Mutating a minibinder against a DUF7079 family protein

A lone tyrosine is the only aromatic residue in a helical, largely nonpolar site on this DUF7079 family protein from Pseudomonadaceae. A 91-residue minibinder covers the site with its second and third helices. All structures and outcomes here are predictions from a model, with no experimental test behind them.

Target sequence: MDQDHAKIRLVLSQVFVDTEIDYRSIAAQLGTADCRLLKEIFFEEVAPVCYPNLRAPVPPVWTIFDAQWLQAEIANRLARRRRSACAAIKDKILSSYLRLAFSEEWRRLEAELGHGYEK

Starting binder: MLSEKAKKLVEVMIEIAEYIEKKNPEFKEVKKDFKEFLKIVLKDRVPEVLKEQRKIIEELKKYIDPSDKEALKLFEKMEKLEEEYLKEIKQ

A model of the two together, with the target as the first chain:
């Protein structure tokens, strides 16, 4: 797995922690990465794994996702998509929902990517 | 507020999902998830999600015999309603 890709996943997961989100800091860590690629990673890989942190009643309050856990969960989900048409279609339905549910969070991050790019 | 055309479009998408499950029982949970997603569309503005709904339908089409006349009627009905809806929202 590409280490830049793995770092992008971990940085994007910060949108789903149960604390105030510092979109400028997240955007700075993403650097000059292609915004279109970031959007696909966000909605197709990271959000499906991480969004339950914001929807489930506690027990753990996650202030940071574990890097190994995140990569393993994304890898498992991607493997299921590849081997099962039902899983792939269920994930398309989920990502469609996530694009609606987290559209404001993406908009805020995208706005800061413009600022980070110009700086 | 959904127009009557948008409601009919959503209804035909549900019919398509039900037909695909009838032909492919392993898609029972896919149908369930798609119907839940469509409930969100009925509450919200359809244009932003119409493209995503269509992507899902295009994947499901792969699991229908292309000579299945009943399925072809449903897809044609959906495409006609989609065209009429897109004309309506363009004003």
């Amino acid at each position: 797995m590409d280490q830049d890709h793995a770092k992008i996943r971990l940085v994007l997961s910060q949108v789903f922690v149960d604390t105030e989100i510092d979109y400028r800091s997240i955007a700075a860590q993403l650097g000059t990465a292609d915004c279109r690629l970031l959007k696909e990673i966000f909605f197709e890989e990271v959000a499906p794994v991480c969004y339950p942190n914001l929807r489930a009643p506690v027990p753990p309050v996650w202030t940071i996702f574990d890097a190994q856990w995140l990569q393993a969960e994304i890898a498992n989900r991607l493997a299921r998509r590849r081997r099962s048409a039902c899983a792939a279609i269920k994930d398309k339905i989920l990502s469609s929902y996530l694009r609606l549910a987290f559209s404001e969070e993406w908009r805020r991050l995208e706005a800061e990517l413009g600022h980070g790019y110009e700086k | 507020m959904l127009s009557e055309k948008a409601k009919k479009l959503v209804e035909v998408m549900i019919e398509i999902a039900e037909y695909i499950e009838k032909k492919n029982p392993e898609f029972k949970e896919v149908k369930k998830d798609f119907k839940e997603f469509l409930k969100i569309v009925l509450k919200d503005r359809v244009p932003e999600v119409l493209k995503e709904q269509r992507k899902i339908i295009e994947e499901l089409k792969k699991y229908i015999d292309p000579s299945d006349k009943e399925a072809l009627k449903l897809f044609e009905k959906m495409e006609k309603l989609e065209e009429e809806y897109l004309k309506e929202i363009k004003q």

At the outset, binder helix 2 runs from the target's C86 to that tyrosine, Y97, with binder E29 and D33 forming salt bridges to target K90. Helix 3 spans the target from A85 to L100. Each round mutates the working design, the best binder so far, and is compared with it.

Round 1. With I40->T, V49->A and K61->R, the modelled interface deteriorates. T40 in helix 2 still meets the target's Y97, but A49 in helix 3 only grazes target L100, which valine rested against. Position 61 has no stable target contact either way. Thinner cover over L100 may be the cost, though no mutation is isolated. All three are dropped.

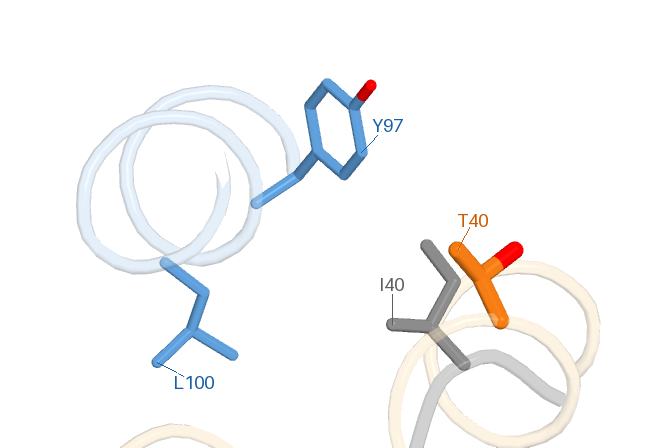
I40->T beside target Y97 and L100, with the old side chain gray, the new one orange and target residues blue. Here and below, any dashes link polar atoms that lie close in one sampled model; some don't hold up in repeat predictions, and the text doesn't count them.

Round 2. D33->P and I56->T send computed binding sharply down, and the binder can no longer be placed reliably. D33 paired with target K90, and both original residues touched target I93. Proline removes the charge and may distort helix 2, while threonine brings a hydroxyl to a nonpolar contact in helix 3. Neither is kept.

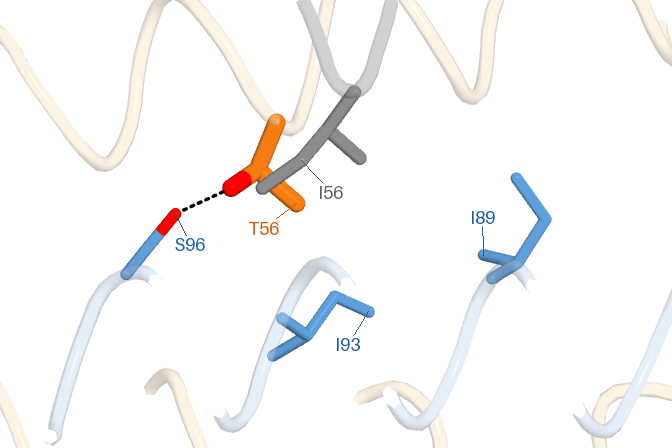
I56->T near target I89, I93 and S96.

Round 3. N24->M, D44->L and I56->V improve the modelled interface. M24, in a loop, reaches target C86, which asparagine did not. V56 keeps target I93 and adds K92, while position 44 still makes no lasting contact. Binder E52 also gains a backbone hydrogen bond to target S96. The credit cannot be divided, and all three enter the working design.

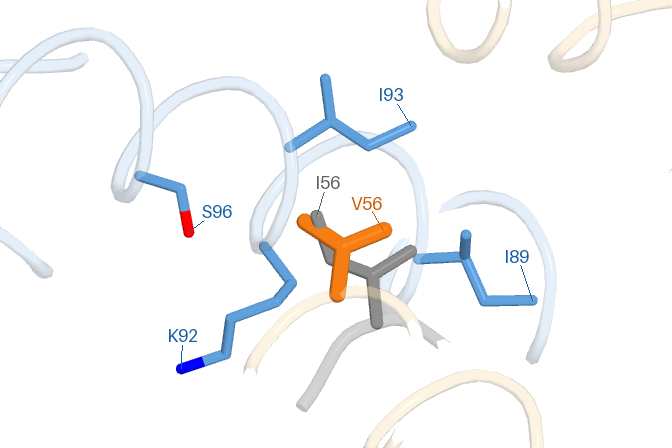
I56->V among target I89, K92, I93 and S96.

Round 4. After F27->A, E52->A and L60->Q, computed binding falls steeply, leaving no trustworthy pose. F27 and L60 covered target I89 from separate helices, while E52 hydrogen-bonded to target S96 and lay against R99 and L100. Both regions probably suffer from the shorter or more polar side chains. The set is discarded.

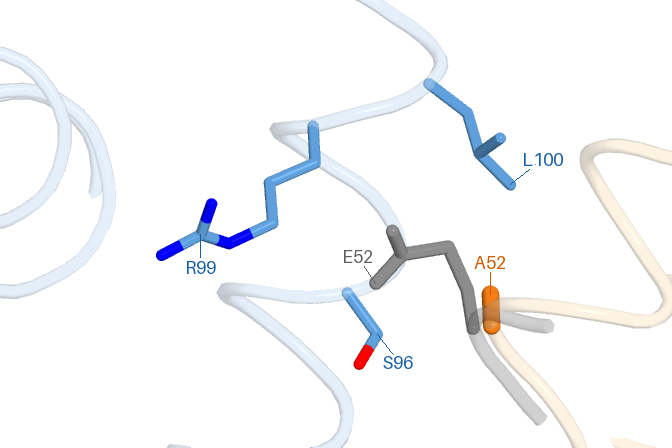
E52->A laid onto the earlier pose, with target S96, R99 and L100.

Round 5. F37->I, E48->Q and E52->A make the modelled interface much worse, with the binder's position uncertain. The ring of F37 in helix 2 spanned target I93, S96, Y97 and L100, a breadth isoleucine is unlikely to match. E48 only brushed L100, but E52 again gives up its hydrogen-bonding side chain. The working design stands.

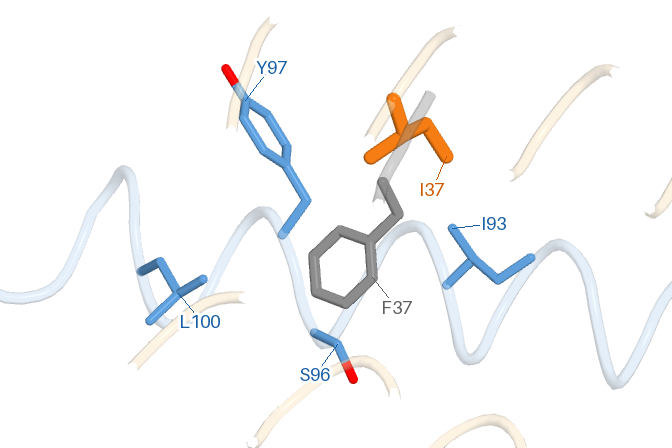
F37->I superimposed on the earlier pose, facing target I93, S96, Y97 and L100.

Round 6. For I40->T with S67->D, computed binding goes up. T40 only skims target Y97, and loop position 67 stays off the target, so neither explains the gain directly. Elsewhere, binder V30, F34 and V41 pick up target I89, I93 and L100 respectively, while M24 leaves C86. Both mutations are kept. I40->T also appeared in round 1, a reminder that a group's result need not describe each member.

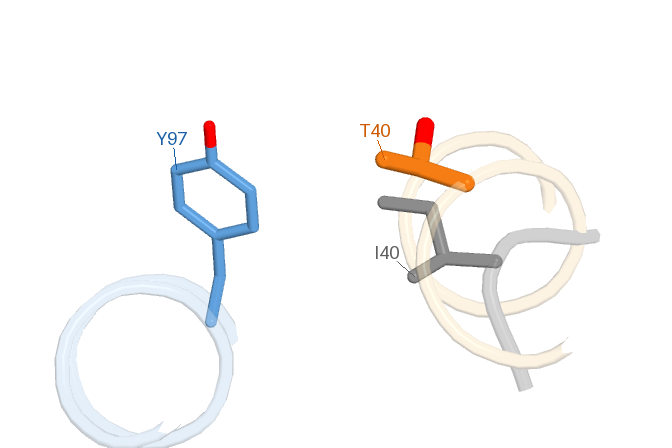
I40->T next to target Y97.

Round 7. Under F37->E and E52->M, the modelled interface deteriorates badly and no dependable pose emerges. Glutamate puts a charge where the ring lay against target I93, S96 and Y97, and methionine cannot reproduce E52's side-chain hydrogen bond to S96. Either could be responsible, and both are rejected.

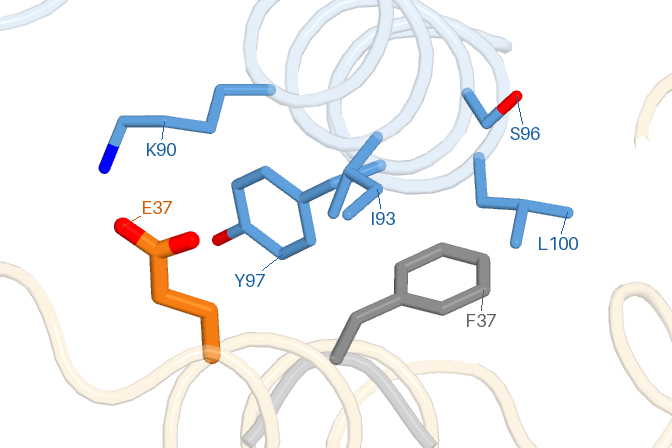
F37->E laid onto the earlier pose, near target I93, S96 and Y97.

Round 8. F27->M and E52->S bring a large drop in computed binding, and the model cannot settle on a placement. Methionine lacks the flat ring that met target I89. Serine can hydrogen-bond, but may be too short to reach target S96, R99 and L100 as glutamate did. Neither is carried forward.

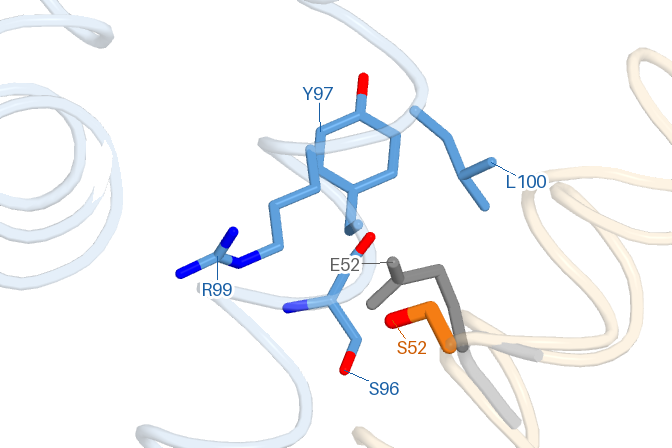
E52->S overlaid on the earlier pose, with target S96, R99 and L100.

Round 9. With Y63->L alone, the modelled interface deteriorates greatly. Tyrosine in helix 3 touched both target A85 and I89, whereas leucine keeps only I89, and binder F27 loses its own contact with I89. A ring seems necessary to reach the small A85 side chain. Y63 stays.

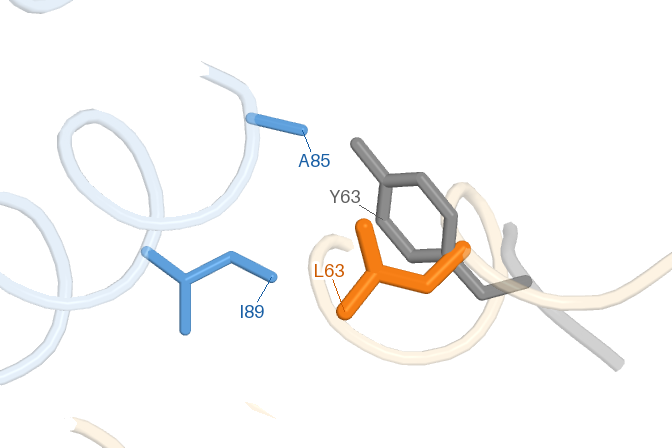
Y63->L beside target A85 and I89.

Round 10. L44->I, E48->L and V56->T lower computed binding heavily, and the pose becomes unreliable. L44 and E48 were only at the fringe of target L100, while V56 sat against K92 and I93. Threonine has nearly valine's shape, so its polarity is a plausible culprit, as in round 2, though neither round isolates it. All are set aside.

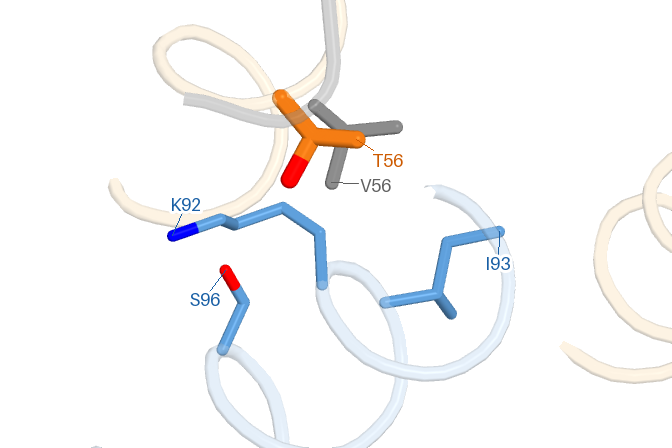
V56->T placed on the earlier pose, with target K92, I93 and S96.

Round 11. Following E52->K and K55->R, the modelled interface is far worse, without a credible pose. Binder K55 already lay near the like-charged target R99. Arginine keeps that charge, and lysine at 52 adds another while replacing the glutamate bonded to S96. Repulsion probably contributes, and the pair is dropped.

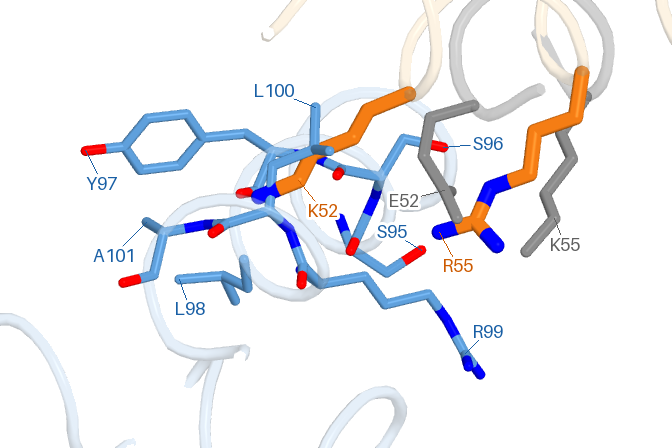
E52->K and K55->R laid onto the earlier pose, near target S96, R99 and L100.

Round 12. I57->M takes computed binding down a long way. Neither residue at this helix 3 position holds a contact with the target. Binder D33 loses target I93 while V30 and E59 gain contacts, which hardly explains so large a fall. Disturbed packing within the binder is one possibility. I57 is retained.

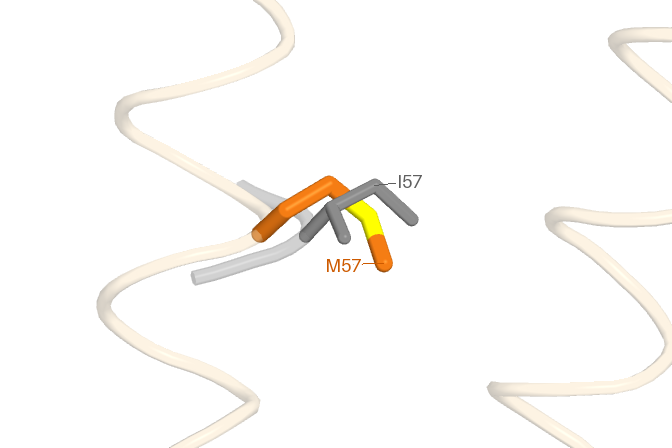
I57->M, with no target residue close enough to be drawn.

Round 13. With V56->Y, the modelled interface deteriorates severely, and the binder's placement is in doubt. Valine fitted against target K92 and I93, and the much larger ring probably crowds that space. The mutation is rejected.

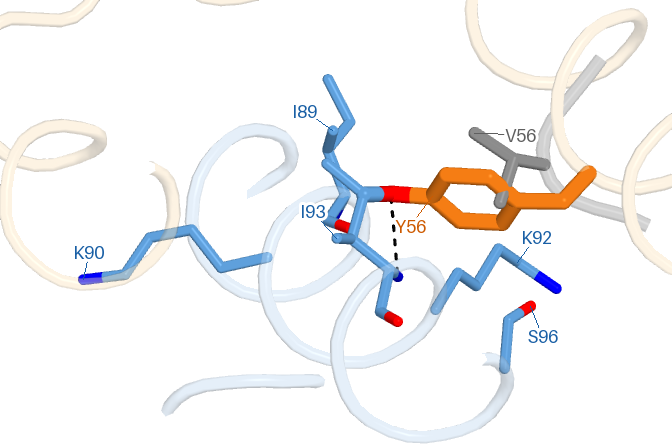
V56->Y amid target I89, K92, I93 and S96.

Round 14. V56->K drives computed binding far down, with no convincing pose. Lysine would bring a positive charge next to target K92 and the nonpolar I93. Together with the other substitutions here, this suggests a need for a compact, nonpolar side chain. V56 remains.

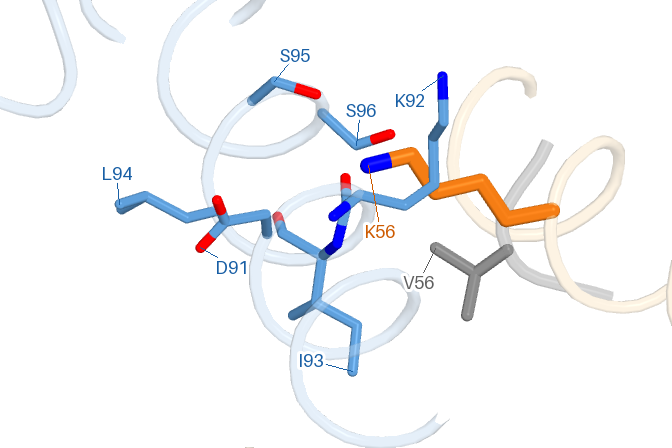
V56->K superimposed on the earlier pose, near target K92, I93 and S96.

Round 15. Y63->F improves the modelled interface. The ring still meets target A85 and I89, and binder V30 regains target K90, although E52 loses its backbone hydrogen bond and V56 leaves K92. Removing the hydroxyl may suit this nonpolar patch while preserving the reach that leucine lacked. F63 joins the working design.

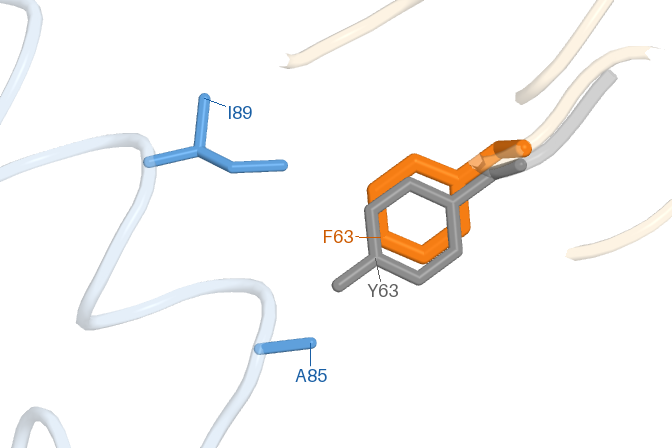
Y63->F against target A85 and I89.

Round 16. On L60->M, computed binding goes down. Both side chains touch target I89, but binder F27 loses target C86. Branched leucine may support this cluster better than flexible methionine does. L60 is kept.

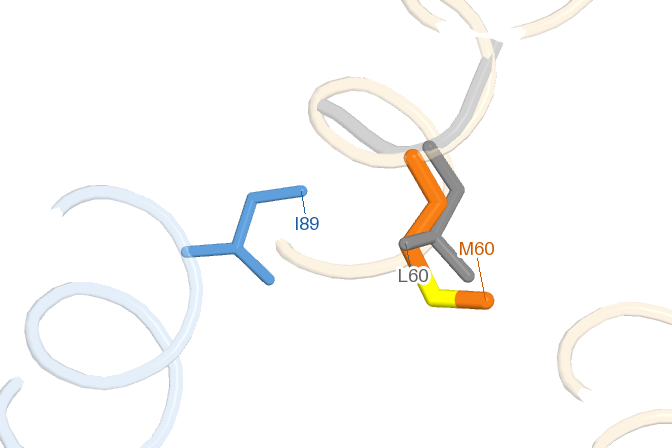
L60->M next to target I89.

Round 17. F63->M leaves the modelled interface much poorer. Like leucine, methionine holds target I89 but misses A85, strengthening the case for a ring. Farther away, binder D33 loses its packing against target K90 and I93, and E52 its hydrogen bond to S96. F63 stays in place.

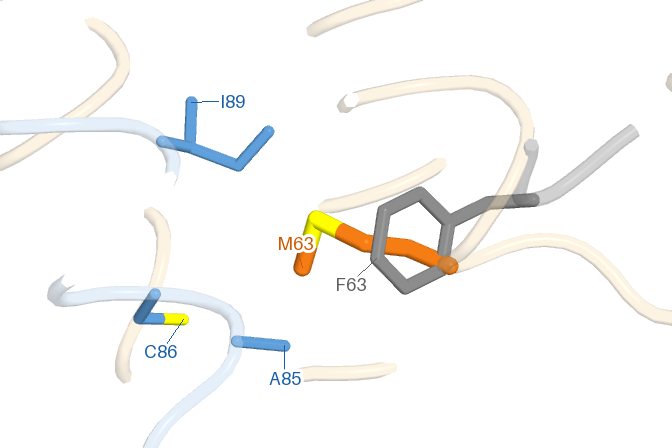
F63->M with target A85, C86 and I89.

Round 18. With E48->A, E59->K and F63->Y, computed binding drops sharply and no reliable pose is found. E48 was marginal at target L100, and tyrosine at 63 supported a pose in earlier designs. Suspicion therefore falls on position 59 in helix 3, where a positive charge replaces a negative one beside target K92, though it is not tested alone. None is adopted.

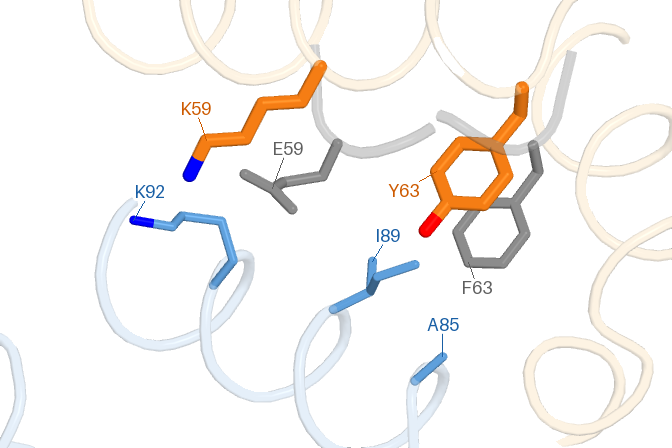
F63->Y and E59->K laid onto the earlier pose, with target A85, I89 and K92.

The best design is the one from round 15, carrying N24->M, I40->T, D44->L, I56->V, Y63->F and S67->D. Its computed binding is far above that of the start, and its interface is predicted with confidence.

Final binder: MLSEKAKKLVEVMIEIAEYIEKKMPEFKEVKKDFKEFLKTVLKLRVPEVLKEQRKVIEELKKFIDPDDKEALKLFEKMEKLEEEYLKEIKQ

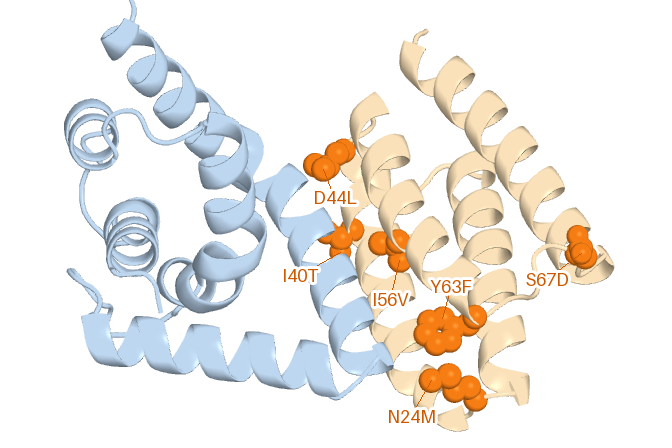
The final complex, with the target pale blue, the binder pale orange and side chains that differ from the start as orange spheres.

The predictions favor a binder that covers the target's nonpolar strip with well-fitted hydrophobic side chains. Single mutations give the clearest guidance: phenylalanine at binder position 63 over target A85 and I89, leucine at 60 against I89, a compact nonpolar residue such as valine at 56 against I93, and isoleucine at 57 despite its lack of direct contact.

Grouped mutations suggest, less firmly, keeping binder F27 over target C86 and I89, F37 across I93, S96 and Y97, and V49 at L100. They also favor acidic residues near the target's positive charges: D33 paired with K90, E59 beside K92, and E52 lying along R99 while hydrogen-bonding to S96. The models argue against bulk or polarity at 56, losing the ring at 63, proline within helix 2, and added positive charge facing target K92 or R99.